The target is a bacterial carboxymuconolactone decarboxylase-like domain-containing protein.

Target sequence: MEKGPHYAKGREIRRQLLGERTVERMAQTVYDDPMMNKFGDYASEAVFGMLWGRPGLDLKTRALICVVSDTATHAWPELKIHLRMARNMGWTEEELSEALLHMGGYVGLPSVREGLLVARELFREMREEGEGAAP

Starting antibody Fv, with its heavy (H:) and light (L:) chains each numbered sequentially: VH: EVKLEESGGGLVQPGGSMKLSCAASGFKFGKIYMDWVRQSPEKGLEWVAEIETKSDNYAIHYAESVKGRFTVSRDDSKSSVYLQMNSLRAEDTGIYYCSGASGDYWGQGTLVTVSA VL: QVVLTQSPGIMSASPGEKVTITCSASSSVSFMYWFQQKPGTSPKLWIYSTSNRESGVPARFRGSGSGTSYSLTISRMEAEDAATYYCQQRSDDSMTFGGGTKLEIK

Backbone model:
Amino acid sequence: MEKGPHYAKGREIRRQLLGERTVERMAQTVYDDPMMNKFGDYASEAVFGMLWGRPGLDLKTRALICVVSDTATHAWPELKIHLRMARNMGWTEEELSEALLHMGGYVGLPSVREGLLVARELFREMREEGEGAAP
Amino acid sequence: EVKLEESGGGLVQPGGSMKLSCAASGFKFGKIYMDWVRQSPEKGLEWVAEIETKSDNYAIHYAESVKGRFTVSRDDSKSSVYLQMNSLRAEDTGIYYCSGASGDYWGQGTLVTVSA
Amino acid sequence: QVVLTQSPGIMSASPGEKVTITCSASSSVSFMYWFQQKPGTSPKLWIYSTSNRESGVPARFRGSGSGTSYSLTISRMEAEDAATYYCQQRSDDSMTFGGGTKLEIK
């Protein structure tokens, strides 16, 4: 698949959100075959280039929107990725916990409970990475 | 065990040419960005060039100081990356490292001396 | 191109002292990386993504910072920590290194 005009911007934003180390790990484990490469190319351009690259909201705010949307739609693997982006953009563990708790009034406690469990796991993983564990 | 091994360095006169090679093993080479980084007492560590993966259409980036004179390439089937250096100048003197994943892996370096 | 300025260029510390090395960026970056290099060897990744220690790096090392201001701290200097430390930023087309800090043991 040929790269579109927004691919380079999307690639840069994705690196800003995840860091080079994580992007390369995903390239070795998730985006390592033709099917997943097609998806990755599309997402890099259409989502990161065309949506995240828009003015009007900063990357930190956009990351929180994704956390909320993933929790509401039960997209648990994507929630884990977007929580990492949110942490990297400066949201604290406490702030993200409060955001998820707040959603309980609007999307229900079962969704919030599962979202908090995903967050607990991600926060532990990132803490372990900071202590020298392999990502 | 990840290994990167540079070769091809040596003495060359100003205006000359030289080709460096880096052989890699112990990882999925085709999924890793590859870089050349050089080191001199005057400038410390200085990034030279990067070549990305097949999924990024093998995109190439150069430092301004070498643009137009150096060409980076890779051969995924041989797990190798190359640096063709033309129109060499005294300021290109240094130890040239092959680096993977933007600095996660480093070779031992090969010395390039550009001197009359 | 983002210019990284490390401070100090050279410093000495006695065993047990706290050491702080700083890295200032000419424009905001998302992450900072740190490398340790001893004479006659290649650089080794030491801290990645600002605050994560690479495997095998002692717990006394800590990276921190955001925006344009980053630091590497050794809580208690040990003789084996004597080395040159480099900061690095990894943006799309401006990967650059700081000038290095030579850390010596007293």

All structures here are computed models of the complex, and every binding outcome is a prediction rather than a measurement.

## H:Ser55 in CDR-H2

What does H:S55H do at a serine whose backbone hydrogen bonds to target Lys3?

Predicted binding is improved, and the change enters the parent sequence. Histidine keeps the backbone bond, rests against target Asn37 and hydrogen bonds to Asp41. Its larger polar side chain probably reaches partners that serine cannot.

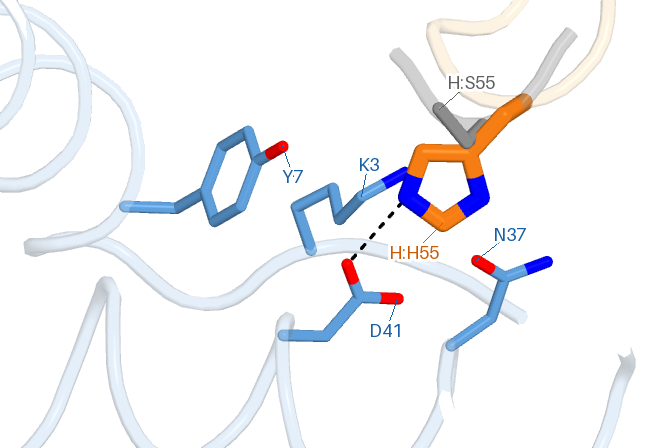
H:S55H near target Lys3, Asn37 and Asp41, with the old side chain gray, the new one orange and target residues blue. Each close-up shows one of several predicted models, with close polar atoms joined by dashes; some don't hold up in repeat predictions, and the text doesn't count them.

## L:Ser30 in CDR-L1

L:Ser30 lies against target Gln16, so how does L:S30Y fare?

Predicted binding is sharply reduced, and serine stays. The variant cannot be placed reliably on the target, which leaves no contacts to explain the loss.

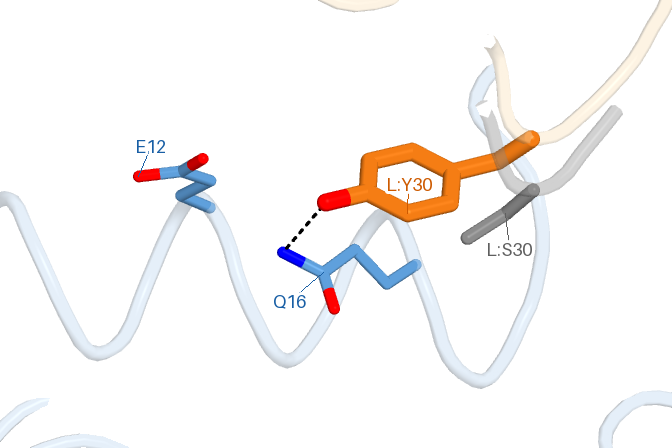
L:S30Y beside target Glu12 and Gln16.

## H:Tyr33 in CDR-H1

What happens when H:Y33T removes a tyrosine that leans on target Arg15 and hydrogen bonds to it?

Predicted binding is essentially unchanged, so the parent sequence stands. Threonine only grazes target Arg11, while L:Arg90 gains a salt bridge to target Glu20. That gain may offset the lost tyrosine contacts.

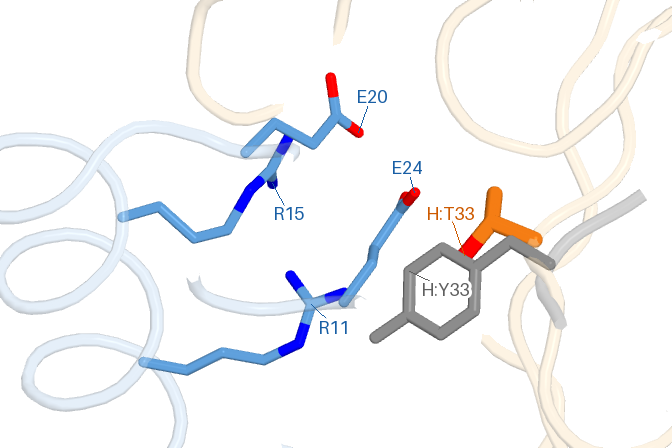
H:Y33T with target Arg11, Arg15 and Glu20.

## H:Ser102 and L:Phe31

H:Ser102 in CDR-H3 hydrogen bonds to target Glu24, and L:Phe31 in CDR-L1 contacts target Gln16, Leu18, Gly19 and Asn88. What comes of H:S102V + L:F31Y?

The pair leaves predicted binding about the same and is not kept. Valine merely brushes target Glu20 and Glu24. Tyrosine adds a hydrogen bond to the target's Gln16 backbone but loses Leu18 and Asn88, so gains and losses may cancel.

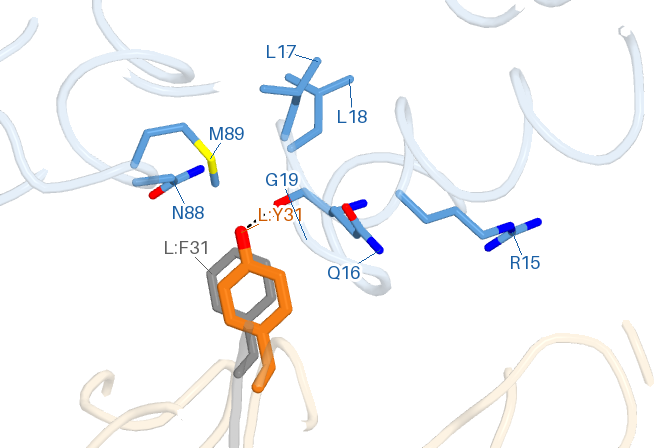
L:F31Y among target Gln16, Leu18, Gly19 and Asn88.

## L:Ser55 in CDR-L2

Does L:S55A matter, given this serine's faint contact with target Gly132?

Predicted binding is unchanged, and serine remains. Alanine finds no lasting target partner, and the missing hydroxyl apparently contributes little.

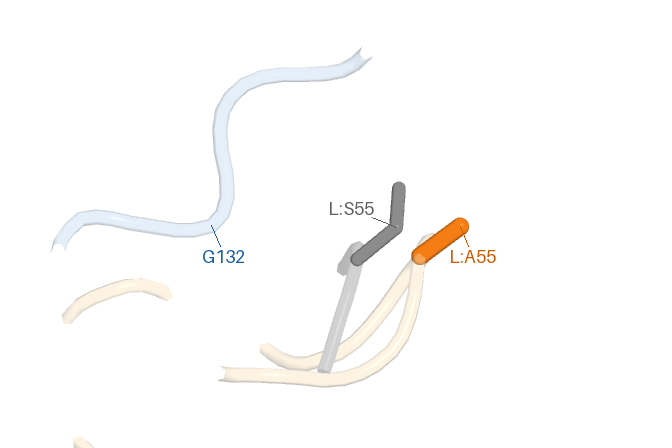
L:S55A near target Gly132.

## H:Ala101 in CDR-H3

What does H:A101S bring to a position that just reaches target Glu24?

It makes no clear difference to predicted binding and is set aside. Serine does hydrogen bond to target Glu24, but that bond may only repay the cost of taking both groups out of water.

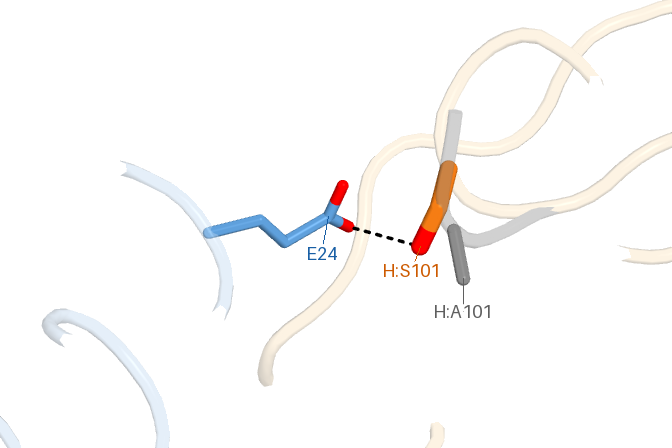
H:A101S beside target Glu24.

## H:Ala101 and H:Ser102

H:Ala101 skims target Glu24, while H:Ser102 hydrogen bonds to it. How does H:A101G + H:S102V compare?

This variant improves predicted binding, and both changes are carried forward. Glycine still hardly meets target Glu24, but valine nestles against Glu20, Arg21 and Glu24. The H:Tyr33 backbone also gains a hydrogen bond to target Glu24. Glycine may let the loop settle valine onto the nonpolar stems of these charged residues, though neither change is tested alone.

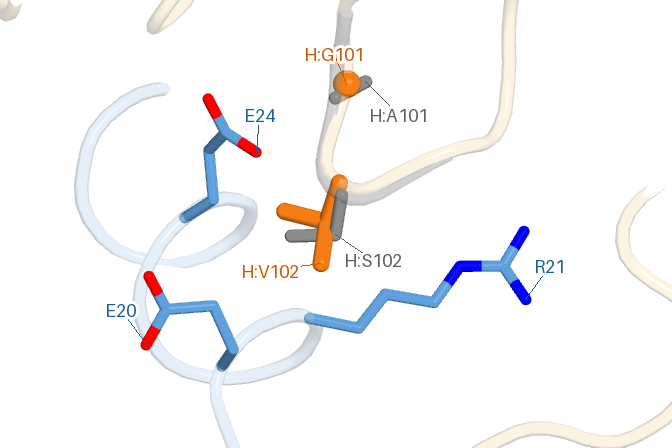
H:A101G + H:S102V with target Glu20, Arg21 and Glu24.

## H:Asp56 and L:Ser51

H:Asp56 in CDR-H2 hydrogen bonds to target Tyr7 and forms a salt bridge with Arg11, while L:Ser51 in CDR-L2 grazes target Gly130. What follows from H:D56E + L:S51Y?

Predicted binding is reduced, and the pair is dropped. Glutamate preserves both interactions and adds packing against target Tyr7, while the new tyrosine only skims target Glu129 and Gly130. The L:Arg53 backbone bond shifts from target Gly130 to Glu129, and L:Asp92 loses its salt bridge to target Arg11. These light-chain disturbances may account for the decline.

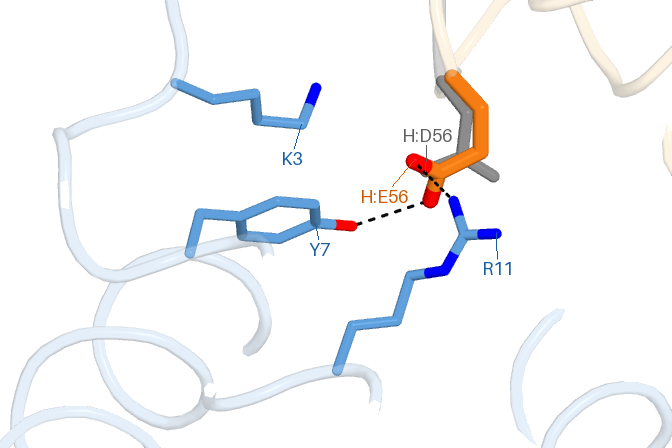
H:D56E near target Lys3, Tyr7 and Arg11.

## H:Asp56 and L:Phe31

What about H:D56E + L:F31Y, which replaces the aspartate holding target Tyr7 and Arg11 and the phenylalanine touching target Gln16, Leu18, Gly19 and Asn88?

Predicted binding is improved, so both join the parent sequence. Glutamate keeps the polar interactions and lies against target Tyr7 and Arg11. Tyrosine hydrogen bonds to the target's Gln16 backbone and still covers Gln16 and Gly19. Extra packing and the new bond plausibly help, but neither change can be credited separately.

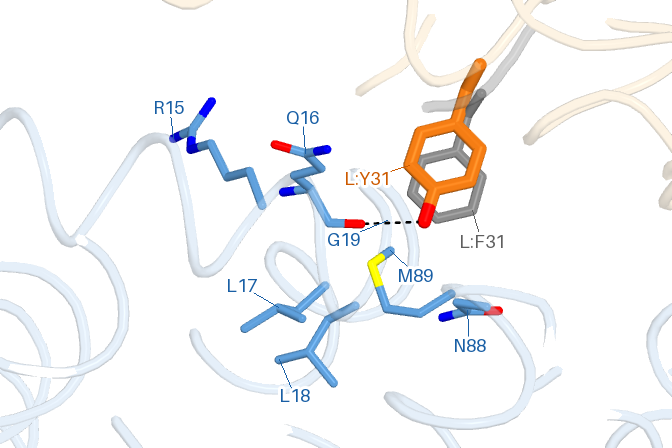
L:F31Y with target Gln16, Leu18, Gly19 and Asn88.

## Returning to L:Ser30

With L:Ser30 now only brushing target Gln16, what does L:S30Y do?

This time predicted binding is unchanged, and serine is retained. Tyrosine rests on target Gln16 without evident benefit. The contrast with its earlier heavy loss suggests that tolerance for a change depends on the rest of the binder.

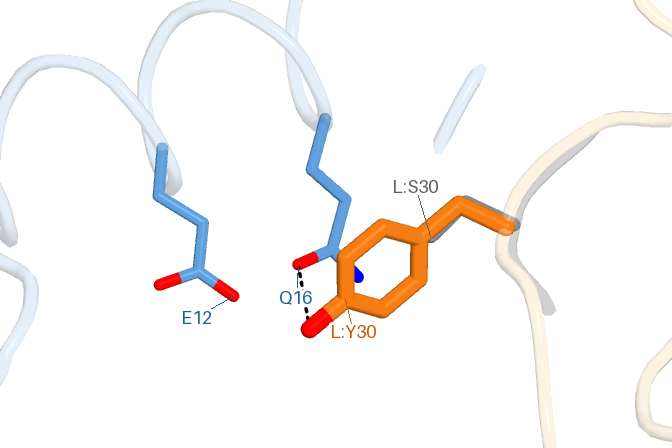
L:S30Y near target Glu12 and Gln16.

## L:Tyr33 and L:Asn52

L:Tyr33 in CDR-L1 lightly touches target Glu20, and L:Asn52 in CDR-L2 sits against target Gly130. How does L:Y33F + L:N52V turn out?

Predicted binding is greatly reduced, and neither change survives. Phenylalanine presses on target Glu20, valine meets target Glu129, and the backbone hydrogen bond between L:Arg53 and target Gly130 disappears. Losing that bond, or setting nonpolar groups beside acidic residues, could be responsible.

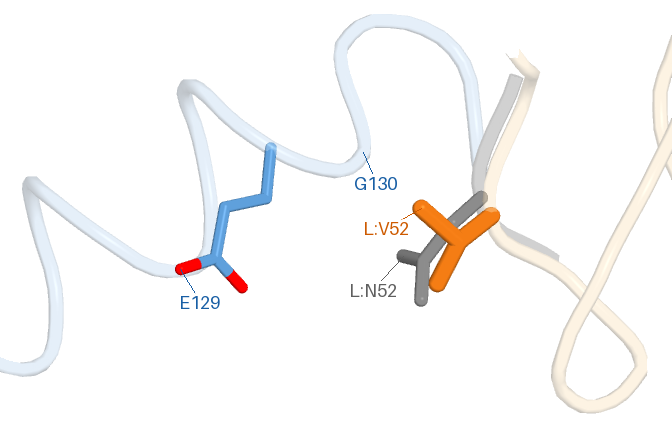
L:N52V beside target Glu129 and Gly130.

## L:Ser51 in CDR-L2

What does L:S51Y do alone, replacing a serine in slight contact with target Gly130?

It strongly reduces predicted binding and is discarded. Tyrosine lies against target Ala133 and Ala134. As in the earlier variant containing it, L:Arg53 loses its bond to target Gly130 and L:Asp92 its bridge to target Arg11. The bulky ring probably displaces the target's C-terminal tail.

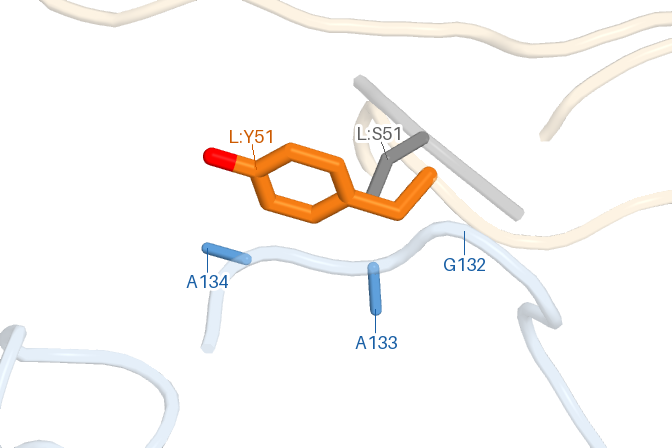
L:S51Y with target Gly132, Ala133 and Ala134.

## H:Asn57 and L:Asp92

H:Asn57 in CDR-H2 grazes target Met1 and Lys3, while L:Asp92 in CDR-L3 forms salt bridges with target Arg11 and Arg15 beside the like-charged Glu12. What is the effect of H:N57D + L:D92E?

Predicted binding stays level, and the parent sequence is kept. H:Asp57 scarcely reaches target Lys3. L:Glu92 holds target Arg11 and loses Arg15, but its charge no longer crowds Glu12, and L:Arg90 gains a bridge to target Glu20. These effects may balance.

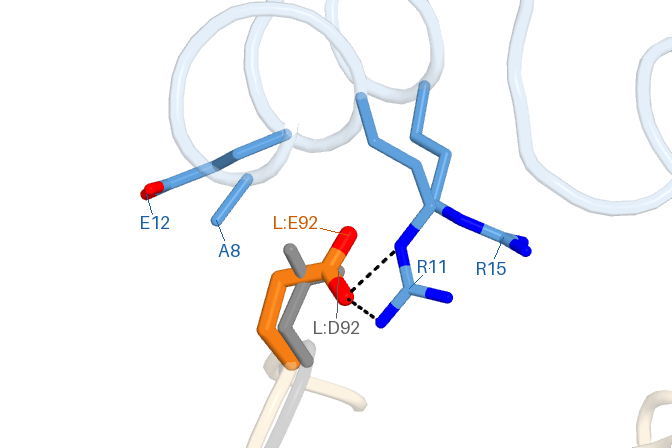
L:D92E among target Arg11, Glu12 and Arg15.

## H:Glu52 and H:His55

In CDR-H2, H:Glu52 forms a salt bridge with target Arg11, and H:His55 engages target Lys3, Asn37 and Asp41. Where does H:E52R + H:H55R lead?

Predicted binding is severely reduced, so both changes are rejected. H:Arg55 bridges to target Asp41 but approaches Arg11, while H:Arg52 gives up the Arg11 bridge and sits near target Arg15. Repulsion between positive charges is the likely cause, although each change's share is unknown.

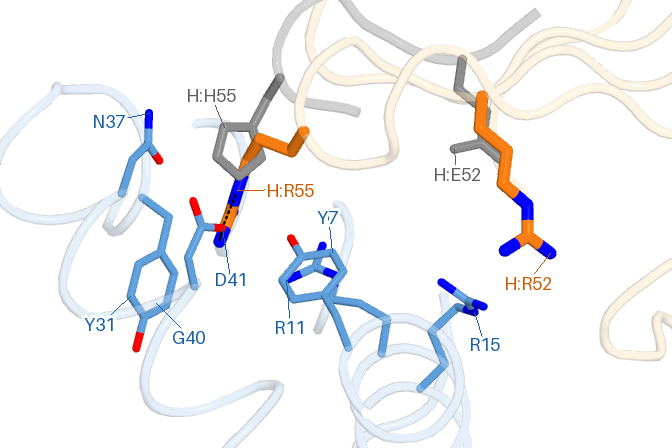
H:E52R + H:H55R with target Arg11, Arg15 and Asp41.

## Returning to H:Tyr33

H:Tyr33 now hydrogen bonds to target Arg11 and Arg15 and rests on the latter. What does H:Y33K do?

Predicted binding is improved, and lysine is adopted. It makes only glancing contact with target Glu20, but L:Arg90 gains packing and a salt bridge there, and L:Arg53 hydrogen bonds to the target's Glu131 backbone. The benefit may be indirect or electrostatic. Contacts do not fully explain it, since threonine here also brings the L:Arg90 bridge without an improvement.

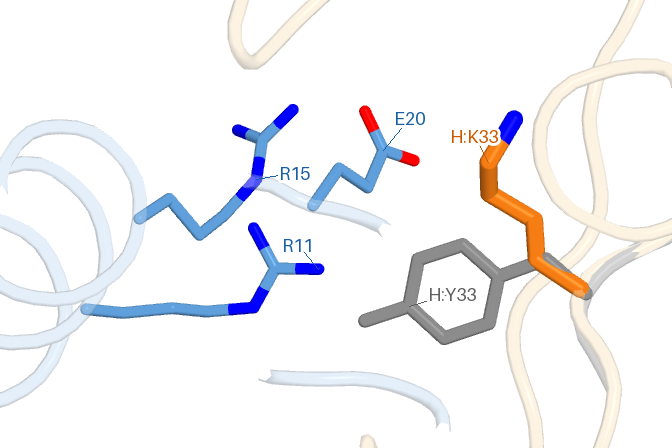
H:Y33K near target Arg11, Arg15 and Glu20.

## The resulting design

The best design overall carries H:Y33K + H:S55H + H:D56E + H:A101G + H:S102V + L:F31Y. Its predicted binding is greatly improved over the start, and its interface is modeled with confidence.

Final sequence: VH: EVKLEESGGGLVQPGGSMKLSCAASGFKFGKIKMDWVRQSPEKGLEWVAEIETKHENYAIHYAESVKGRFTVSRDDSKSSVYLQMNSLRAEDTGIYYCSGGVGDYWGQGTLVTVSA VL: QVVLTQSPGIMSASPGEKVTITCSASSSVSYMYWFQQKPGTSPKLWIYSTSNRESGVPARFRGSGSGTSYSLTISRMEAEDAATYYCQQRSDDSMTFGGGTKLEIK

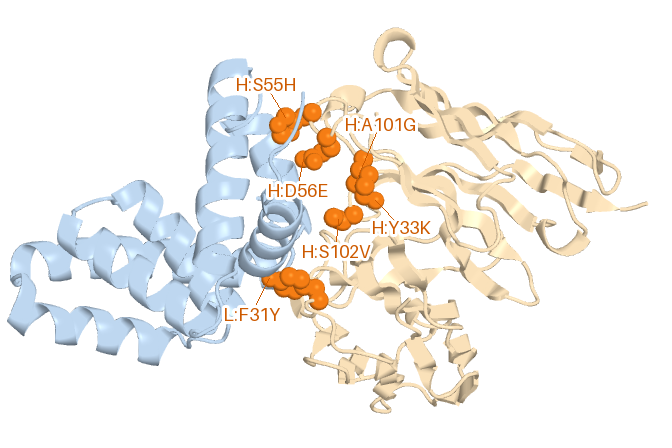
The whole final complex, with the target pale blue, the binder pale orange and side chains that differ from the start as orange spheres.

What does this target want from a binder?

The predictions favor acidic side chains facing target Arg11 and Arg15, supplied by H:Glu52, H:Glu56 and L:Asp92. Charge pairing continues with H:Asp104 and L:Glu54 at target Arg21, and L:Arg90 at target Glu20. Histidine at H:55 offers the polar reach for target Asn37 and Asp41, and lysine is preferred to tyrosine at H:33.

The models also favor H:Gly101 together with a compact, nonpolar H:Val102 against target Glu20 and Arg21. Alongside H:Glu56, they favor L:Tyr31, an aromatic residue that can hydrogen bond to the target's Gln16 backbone.

They argue against paired arginines at H:52 and H:55, a bulky ring at L:51, and making both L:33 and L:52 nonpolar. The backbone bond between L:Arg53 and target Gly130 appears worth protecting, since every variant that loses it has reduced predicted binding. Tyrosine at L:30 is neutral at best, so serine is the safer choice there.